# Side-chain edits to a nanobody against a ribosome-associated protein

An exposed β-strand poses a twofold chemical problem: its backbone needs hydrogen-bond partners, while the side chains around it need suitable neighbours. At this site on a ribosome-associated protein from the Terrabacteria group, those side chains ranged from valine, leucine and tryptophan to histidine and aspartate, so a binder had to cover nonpolar surface without stranding polar groups.

Target sequence: MHDVVVTGPLPLGAFLKLTGVAATGGQAKVIVQSGAVSVNGATETRRGRTLGIGDVVRVGTREYRVWSSPD

Starting nanobody: EVQLVESGGGLVQPGGSLTLSCAASGFTFSKKPIAWYRQAPGKKRELVAGIYNSELIRYMDSVKGRFTISRDNAKNSVYLQMNSLRAEDTAVYYCATPRDRPAVILGDEASYDLWGQGTLVTVSS

The two are predicted to dock like this:
């Protein structure tokens, strides 16, 4: 489990680039649309899905928990 | 000028204690994760402890139970209380925080782009 602190709205595609799961936006698109990513246990195919506090993103063996500042 | 300044390092005997401080100037810590890293001569820099808030605090295994990270937002500072010090704890200790990042992985060194100059801790008889 990796803890990720976000400071503003973060789409799933951007998250995958920031964590290094995807090297490019095109790679992030392929990964998400192939069904390889789940958010809170449900497959997510939209790379524009905005991640929020308490969301758990899983890709392969990697699992990420999202934390955010209330401000 | 935005900067982090570490202090509190020194020479101490095994079993001793030190408190390291990290003060921010030119910006406010209050909404940022902060980490302490250390680097011994000839070794890679390694995470010692990280803090975001009271619910998200992480320690490396070798320091759990001996070191405590805390923050004082009113003083714009973060502290590392080091107890039961061992020779293996000898290193330069750095505090670090993200500056302009939309997301930060707490334990990932690449997430931290603002670093202090370091404070030396020497544990020796």
């Amino acid at each position: 489990m990796h803890d990720v602190v976000v400071t503003g709205p973060l789409p799933l595609g951007a998250f995958l680039k920031l964590t290094g799961v995807a090297a490019t936006g095109g790679q992030a698109k392929v990964i998400v649309q192939s069904g390889a990513v789940s958010v809170n246990g449900a497959t997510e195919t939209r790379r524009g899905r905005t991640l929020g506090i308490g969301d758990v993103v899983r890709v392969g063996t990697r699992e990420y928990r999202v934390w955010s500042s209330p401000d | 000028e935005v900067q982090l300044v570490e202090s509190g390092g020194g020479l101490v005997q095994p079993g001793g204690s030190l408190t390291l401080s990290c003060a921010a100037s030119g910006f406010t810590f209050s909404k940022k994760p902060i980490a302490w890293y250390r680097q011994a001569p000839g070794k890679k820099r390694e995470l010692v402890a990280g803090i975001y808030n009271s619910e998200l605090i992480r320690y490396m295994d070798s320091v759990k139970g001996r070191f405590t990270i805390s923050r004082d937002n009113a003083k714009n500072s973060v502290y590392l209380q080091m107890n039961s010090l061992r020779a293996e704890d000898t290193a330069v200790y750095y505090c670090a925080t993200p500056r302009d990042r939309p997301a930060v992985i707490l334990g990932d060194e690449a997430s931290y782009d603002l670093w202090g100059q370091g404070t030396l801790v020497t544990v020796s008889s």

Numbering runs sequentially along each chain and follows no antibody scheme. All structures were modelled, and every binding outcome is a prediction drawn from them, not a measurement.

In the starting design, the binder's CDR3 loop lay along the strand, with Pro102, Val104 and Leu106 pairing backbone to backbone with target Thr7, Val5 and Asp3. From CDR2, Tyr52, Glu55 and Leu56 gathered around target Trp67, and Arg58 formed a salt bridge with target Asp3. CDR1's Lys31 formed another with target Asp71. Each round edited the incumbent, the best binder so far, and was judged against it.

## Round 1: methionine in place of Tyr52, leucine in place of Ile105

With methionine at 52 and leucine at 105, computed binding went down. Tyr52 had rested against target Val5, Trp67 and Ser68 and hydrogen-bonded to the backbone of Ser69, while Ile105 had touched target Thr19. The variant could not be placed reliably, and neither edit could be blamed alone.

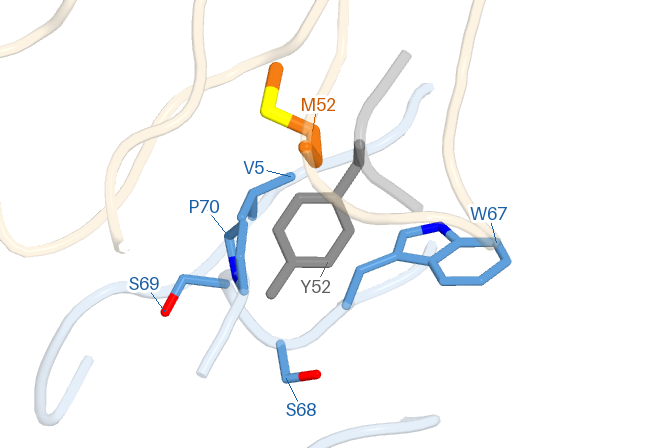
Methionine in place of Tyr52 near target Val5, Trp67 and Ser69, with the old side chain gray, the new one orange and target residues blue. The close-ups each come from a single predicted structure, whose polar contacts are dashed; the discussion ignores those that don't recur across predictions.

## Round 2: phenylalanine in place of Tyr52

Phenylalanine at 52 raised computed binding and was carried forward. Removing the hydroxyl ended the hydrogen bond to target Ser69, but the ring lay against that residue as well as Val5, Trp67 and Ser68. The hydrogen bond was evidently dispensable, perhaps because it did not repay the cost of taking a hydroxyl out of water.

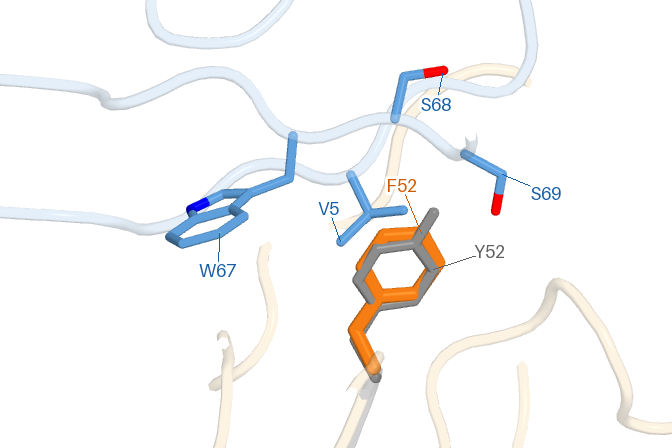
Phenylalanine in place of Tyr52, with target Val5, Trp67, Ser68 and Ser69.

## Round 3: leucine in place of Phe52, aspartate in place of Gly107

The variant with leucine at 52 and aspartate at 107 was predicted to bind more tightly and became the incumbent. Leu52 kept only target Val5 among the ring's partners, and binder Lys31 lost its salt bridge. In CDR3, however, Asp107 lay against target His2 and hydrogen-bonded to it, where glycine had made no lasting contact. That polar pairing may have outweighed the losses, although the edits were not separated.

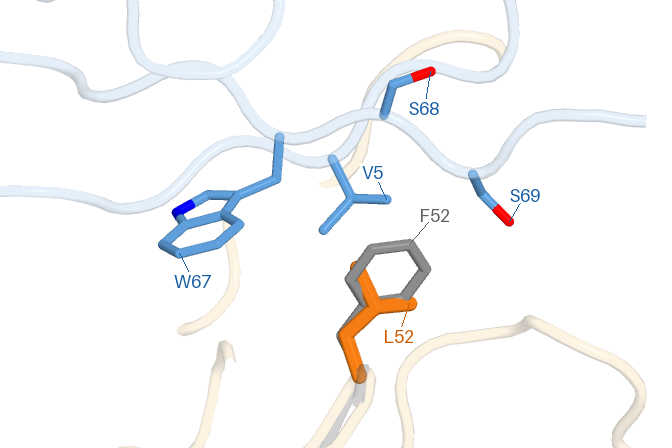
Leucine in place of Phe52, with target Val5, Trp67, Ser68 and Ser69.

## Round 4: isoleucine in place of both Pro102 and Leu106

Isoleucines at 102 and 106 sent computed binding sharply down. Both original residues had paired with the target strand, with Pro102 also touching target Leu18 and Leu106 leaning on target Asp3. No dependable pose emerged, so disruption of that pairing was only a possible explanation.

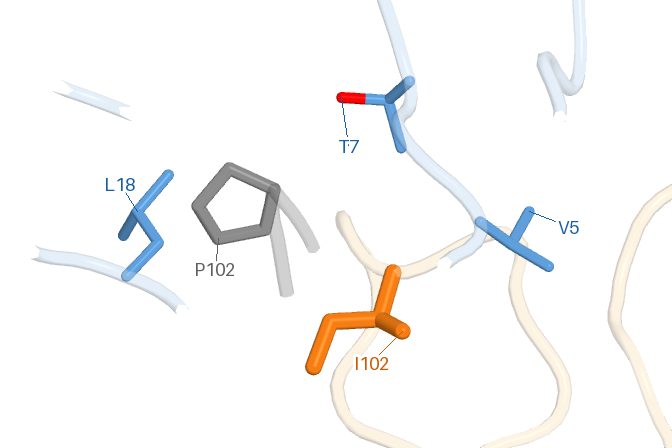
Isoleucine in place of Pro102, laid onto the earlier pose beside target Val5, Thr7 and Leu18.

## Round 5: leucine in place of Ile105

Leucine at 105, now on its own, lowered computed binding. It kept the contact with target Thr19 and added Val4, while binder Pro102 gained a backbone hydrogen bond to target Thr7 but left Leu18. Moving the side-chain branch may have shifted how the loop sat against the target helix.

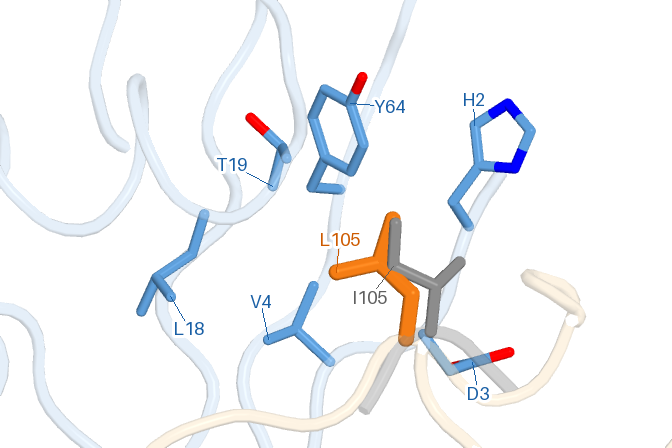
Leucine in place of Ile105, with target residues including Val4, Leu18 and Thr19.

## Round 6: asparagine in place of Pro102

With asparagine at 102, the nanobody was predicted to bind far more weakly. Proline had joined a backbone bond to target Thr7 with nonpolar contact at Leu18, whereas the variant's placement was uncertain. A flexible, polar residue plausibly supplied neither the ring's restraint nor its hydrocarbon surface.

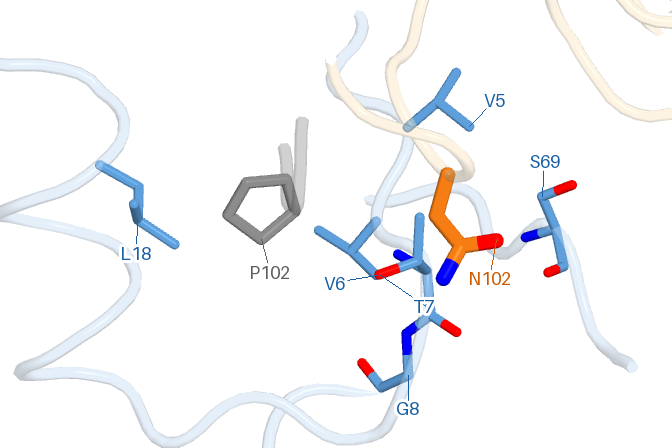
Asparagine in place of Pro102, laid onto the earlier pose near target Val5, Thr7 and Leu18.

## Round 7: alanine in place of Thr28, isoleucine in place of Leu106

Computed binding fell with alanine at 28 and isoleucine at 106. Position 28, in CDR1, had no stable partner before or after. Ile106 preserved the contacts with target Asp3 and added Val5, and binder Ile105 reached target Val4. These added contacts did not explain the decline, which could have come from either edit.

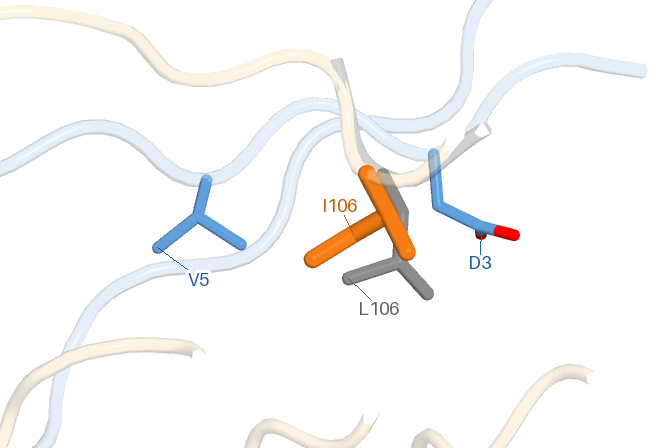
Isoleucine in place of Leu106, with target Asp3 and Val5.

## Round 8: glycine in place of Leu56, histidine in place of Arg101

Glycine at 56 together with histidine at 101 brought a large drop in computed binding. Leu56 had spanned target Asp3 and Trp67, but glycine merely grazed Trp67. Position 101 only brushed target Thr7 in either form. The binder shifted, losing Glu55's contact with target Trp67 and a backbone hydrogen bond between Lys31 and target Ser69. Removing leucine may have unseated CDR2, though histidine could also have contributed.

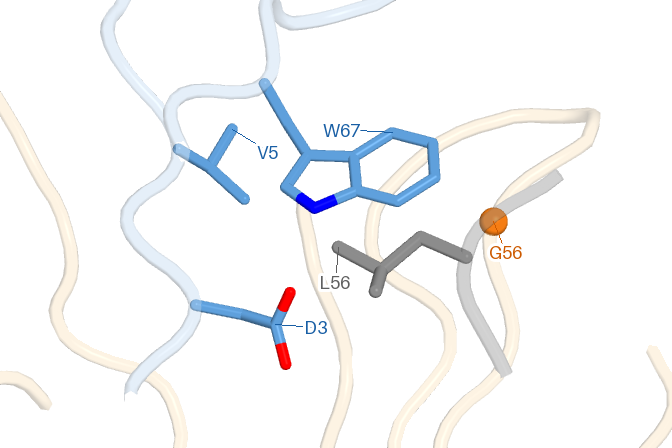
Glycine in place of Leu56, with target Asp3, Val5 and Trp67.

## Round 9: methionine in place of Ala103

Methionine at 103 left computed binding essentially unchanged, and the incumbent stayed. Alanine in this CDR3 position had touched target Leu18, while methionine also reached Val4, Val6, Phe15 and Thr19. There was room for a longer nonpolar chain, but the cost of ordering it may have cancelled the benefit.

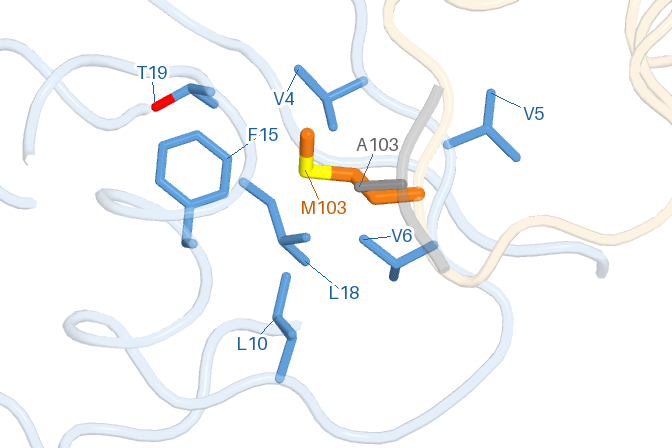
Methionine in place of Ala103, with target residues including Val4, Val6, Phe15 and Leu18.

## Round 10: isoleucine in place of Pro102

Isoleucine at 102 alone drove computed binding steeply down. Proline's contacts with target Thr7 and Leu18 gave way to a pose too uncertain to interpret. Since a nonpolar replacement fared poorly just as a polar one had, proline's shape and backbone restraint probably mattered more than hydrophobicity.

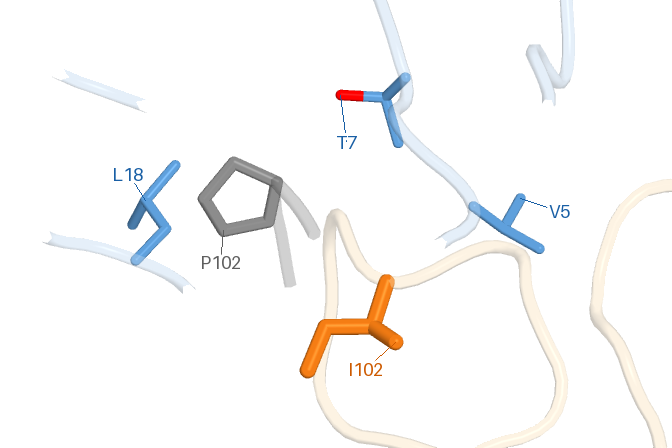
Isoleucine in place of Pro102, laid onto the earlier pose beside target Val5, Thr7 and Leu18.

## Round 11: leucine in place of Arg101

The variant with leucine at 101 was predicted to bind much more weakly. Arginine had only skimmed target Thr7, and leucine made no persistent contact, so direct contacts did not account for so large a loss. An effect on loop shape or overall charge was possible.

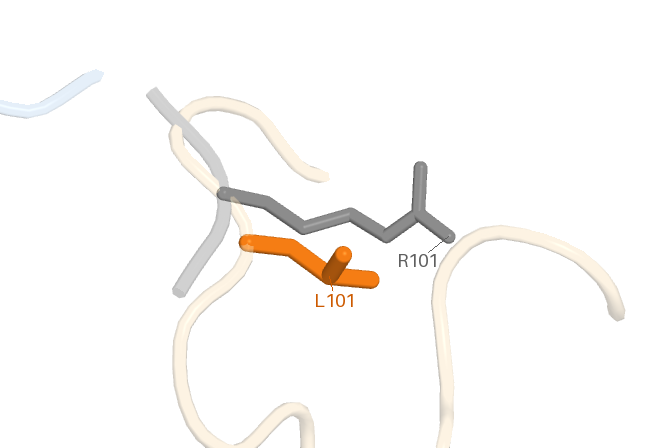
Leucine in place of Arg101, with no target residue near enough to be drawn.

## Round 12: valine in place of Ala103

Computed binding went up with valine at 103, and this variant became the incumbent. Like alanine, valine touched target Leu18, so no new partner explained the gain. Its compact, β-branched side chain may have fitted more snugly or favored an extended backbone, without methionine's flexibility.

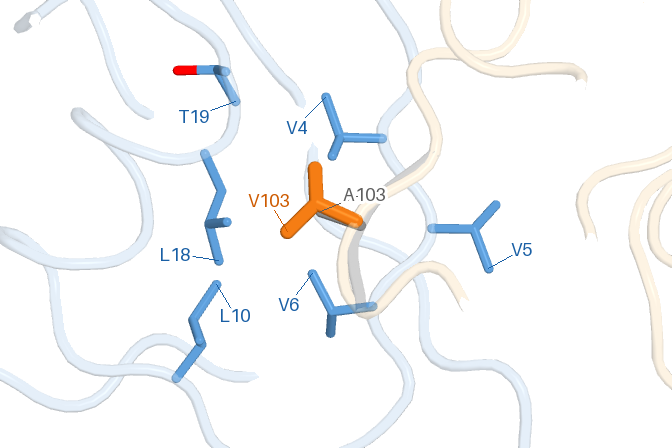
Valine in place of Ala103, with target residues including Val6, Leu10 and Leu18.

## Round 13: phenylalanine in place of both Leu56 and Val104

Phenylalanines at 56 and 104 cut computed binding severely. Phe56 stayed on target Trp67 but exchanged Asp3 for Ile53, while Phe104 kept its backbone bond to target Val5 and also pressed against it. Amid some new contacts elsewhere, binder Glu55 left target Trp67 and binder Pro102 left target Leu18. Either bulky ring could have disturbed the fit.

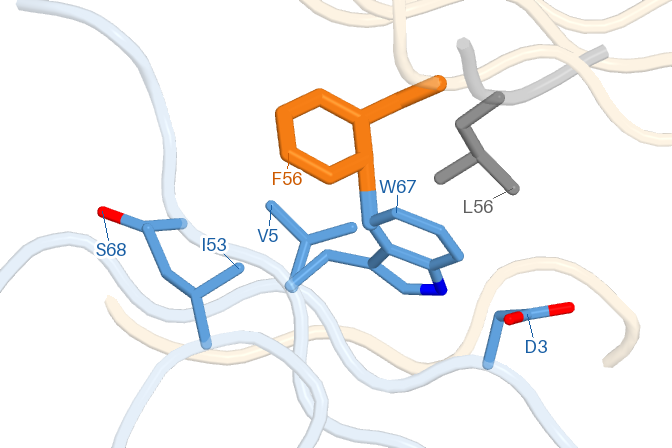
Phenylalanine in place of Leu56, with target residues including Asp3, Ile53 and Trp67.

## Round 14: tyrosine in place of Leu56

Tyrosine at 56 gave weaker predicted binding. It retained target Trp67 but lost Asp3. Binder Leu52 and Arg58 gained contact with that tryptophan as Glu55 lost it, binder Pro33 met target Val5, and binder Lys31 lost its bond to target Ser69. The ring seemed to rearrange a patch that leucine fitted better.

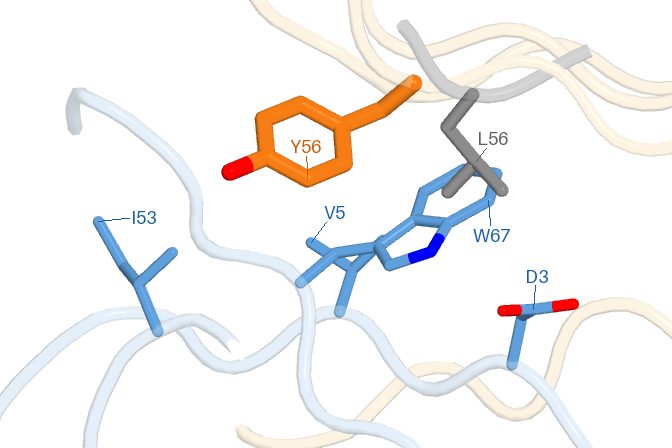
Tyrosine in place of Leu56, with target Asp3, Val5, Ile53 and Trp67.

## Round 15: threonine in place of Asp107

With threonine at 107, computed binding declined. Aspartate's hydrogen bond and contact with target His2 vanished, threonine found no regular partner, and binder Leu106 stopped leaning on target Asp3. This suggested that the carboxylate did something a small neutral hydroxyl could not.

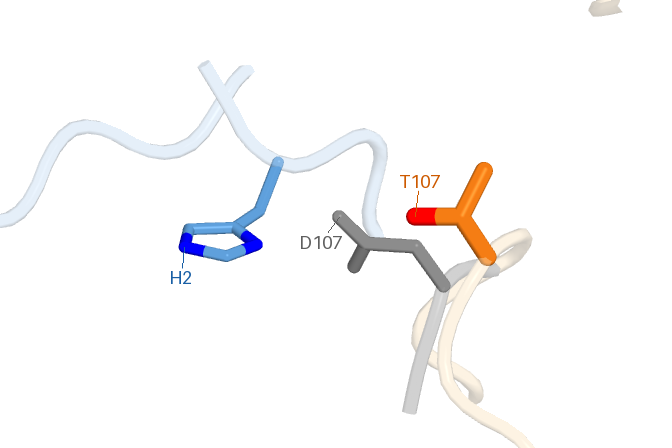
Threonine in place of Asp107, with target His2.

## Round 16: histidine in place of Leu106

Histidine at 106 made predicted binding far weaker. It kept both the backbone bond and the packing with target Asp3, although binder Glu55 came away from target Trp67. The local contacts did not explain the loss; a rigid, polar ring may have suited the site less well than leucine.

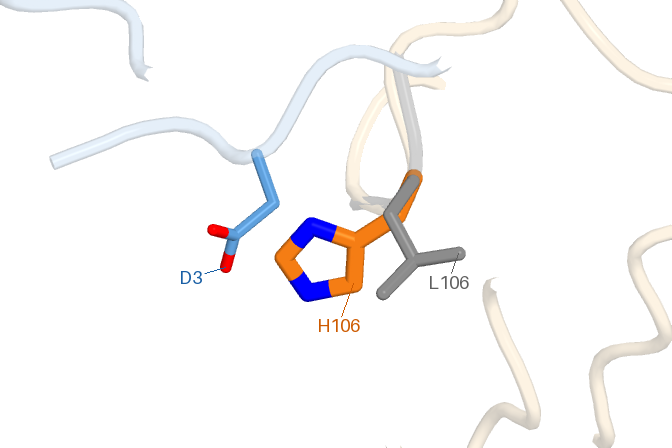
Histidine in place of Leu106, with target Asp3.

## Round 17: isoleucine in place of Pro102, threonine in place of Asp107

Combining isoleucine at 102 with threonine at 107 lowered computed binding greatly. Position 102 lost target Thr7 and Leu18, and position 107 moved its hydrogen bond from target His2 to Asp3. Binder Ile105 and Leu106 no longer rested on target Thr19 and Asp3, respectively. Each edit had been unfavorable alone, and together they appeared to loosen much of CDR3.

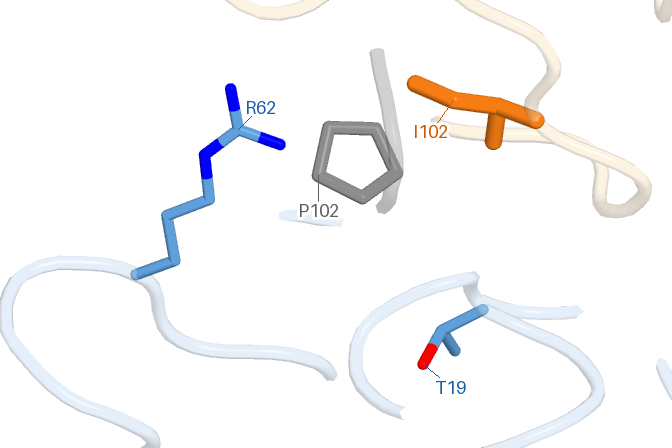
Isoleucine in place of Pro102, with the old binder laid onto the new pose near target Thr19 and Arg62.

## Edits carried forward: Leu52, Val103 and Asp107

The best design came from round 12: EVQLVESGGGLVQPGGSLTLSCAASGFTFSKKPIAWYRQAPGKKRELVAGILNSELIRYMDSVKGRFTISRDNAKNSVYLQMNSLRAEDTAVYYCATPRDRPVVILDDEASYDLWGQGTLVTVSS

It carried leucine in place of Tyr52, valine in place of Ala103 and aspartate in place of Gly107. It was predicted to bind far more tightly than the starting nanobody, with moderate confidence in the modelled interface.

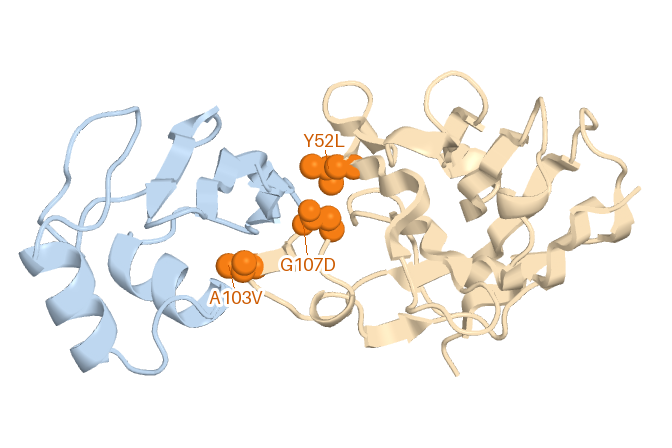
The final complex, with the target pale blue, the binder pale orange and side chains that differ from the start as orange spheres.

The predictions favored a CDR3 whose Pro102, Val104 and Leu106 paired with the target backbone at Thr7, Val5 and Asp3. They preferred a compact valine at 103 against target Leu18, isoleucine at 105 against target Thr19, and aspartate at 107 beside target His2. In CDR2, the favored design set leucines at 52 and 56 against target Val5 and Trp67, with Glu55 also on the tryptophan and Arg58 bridging to target Asp3. Leu52 was never tested alone, and Glu55 and Arg58 were never edited.

The predictions argued against replacing binder Pro102, putting histidine at 106, or trading Arg101 for leucine, despite that arginine's scant contact. Tyrosine at 56 was also disfavored, as were paired edits that put glycine or phenylalanine there. Overall, they favored compact side chains that preserved the strand pairing, and touching more of the target was no guarantee of tighter predicted binding.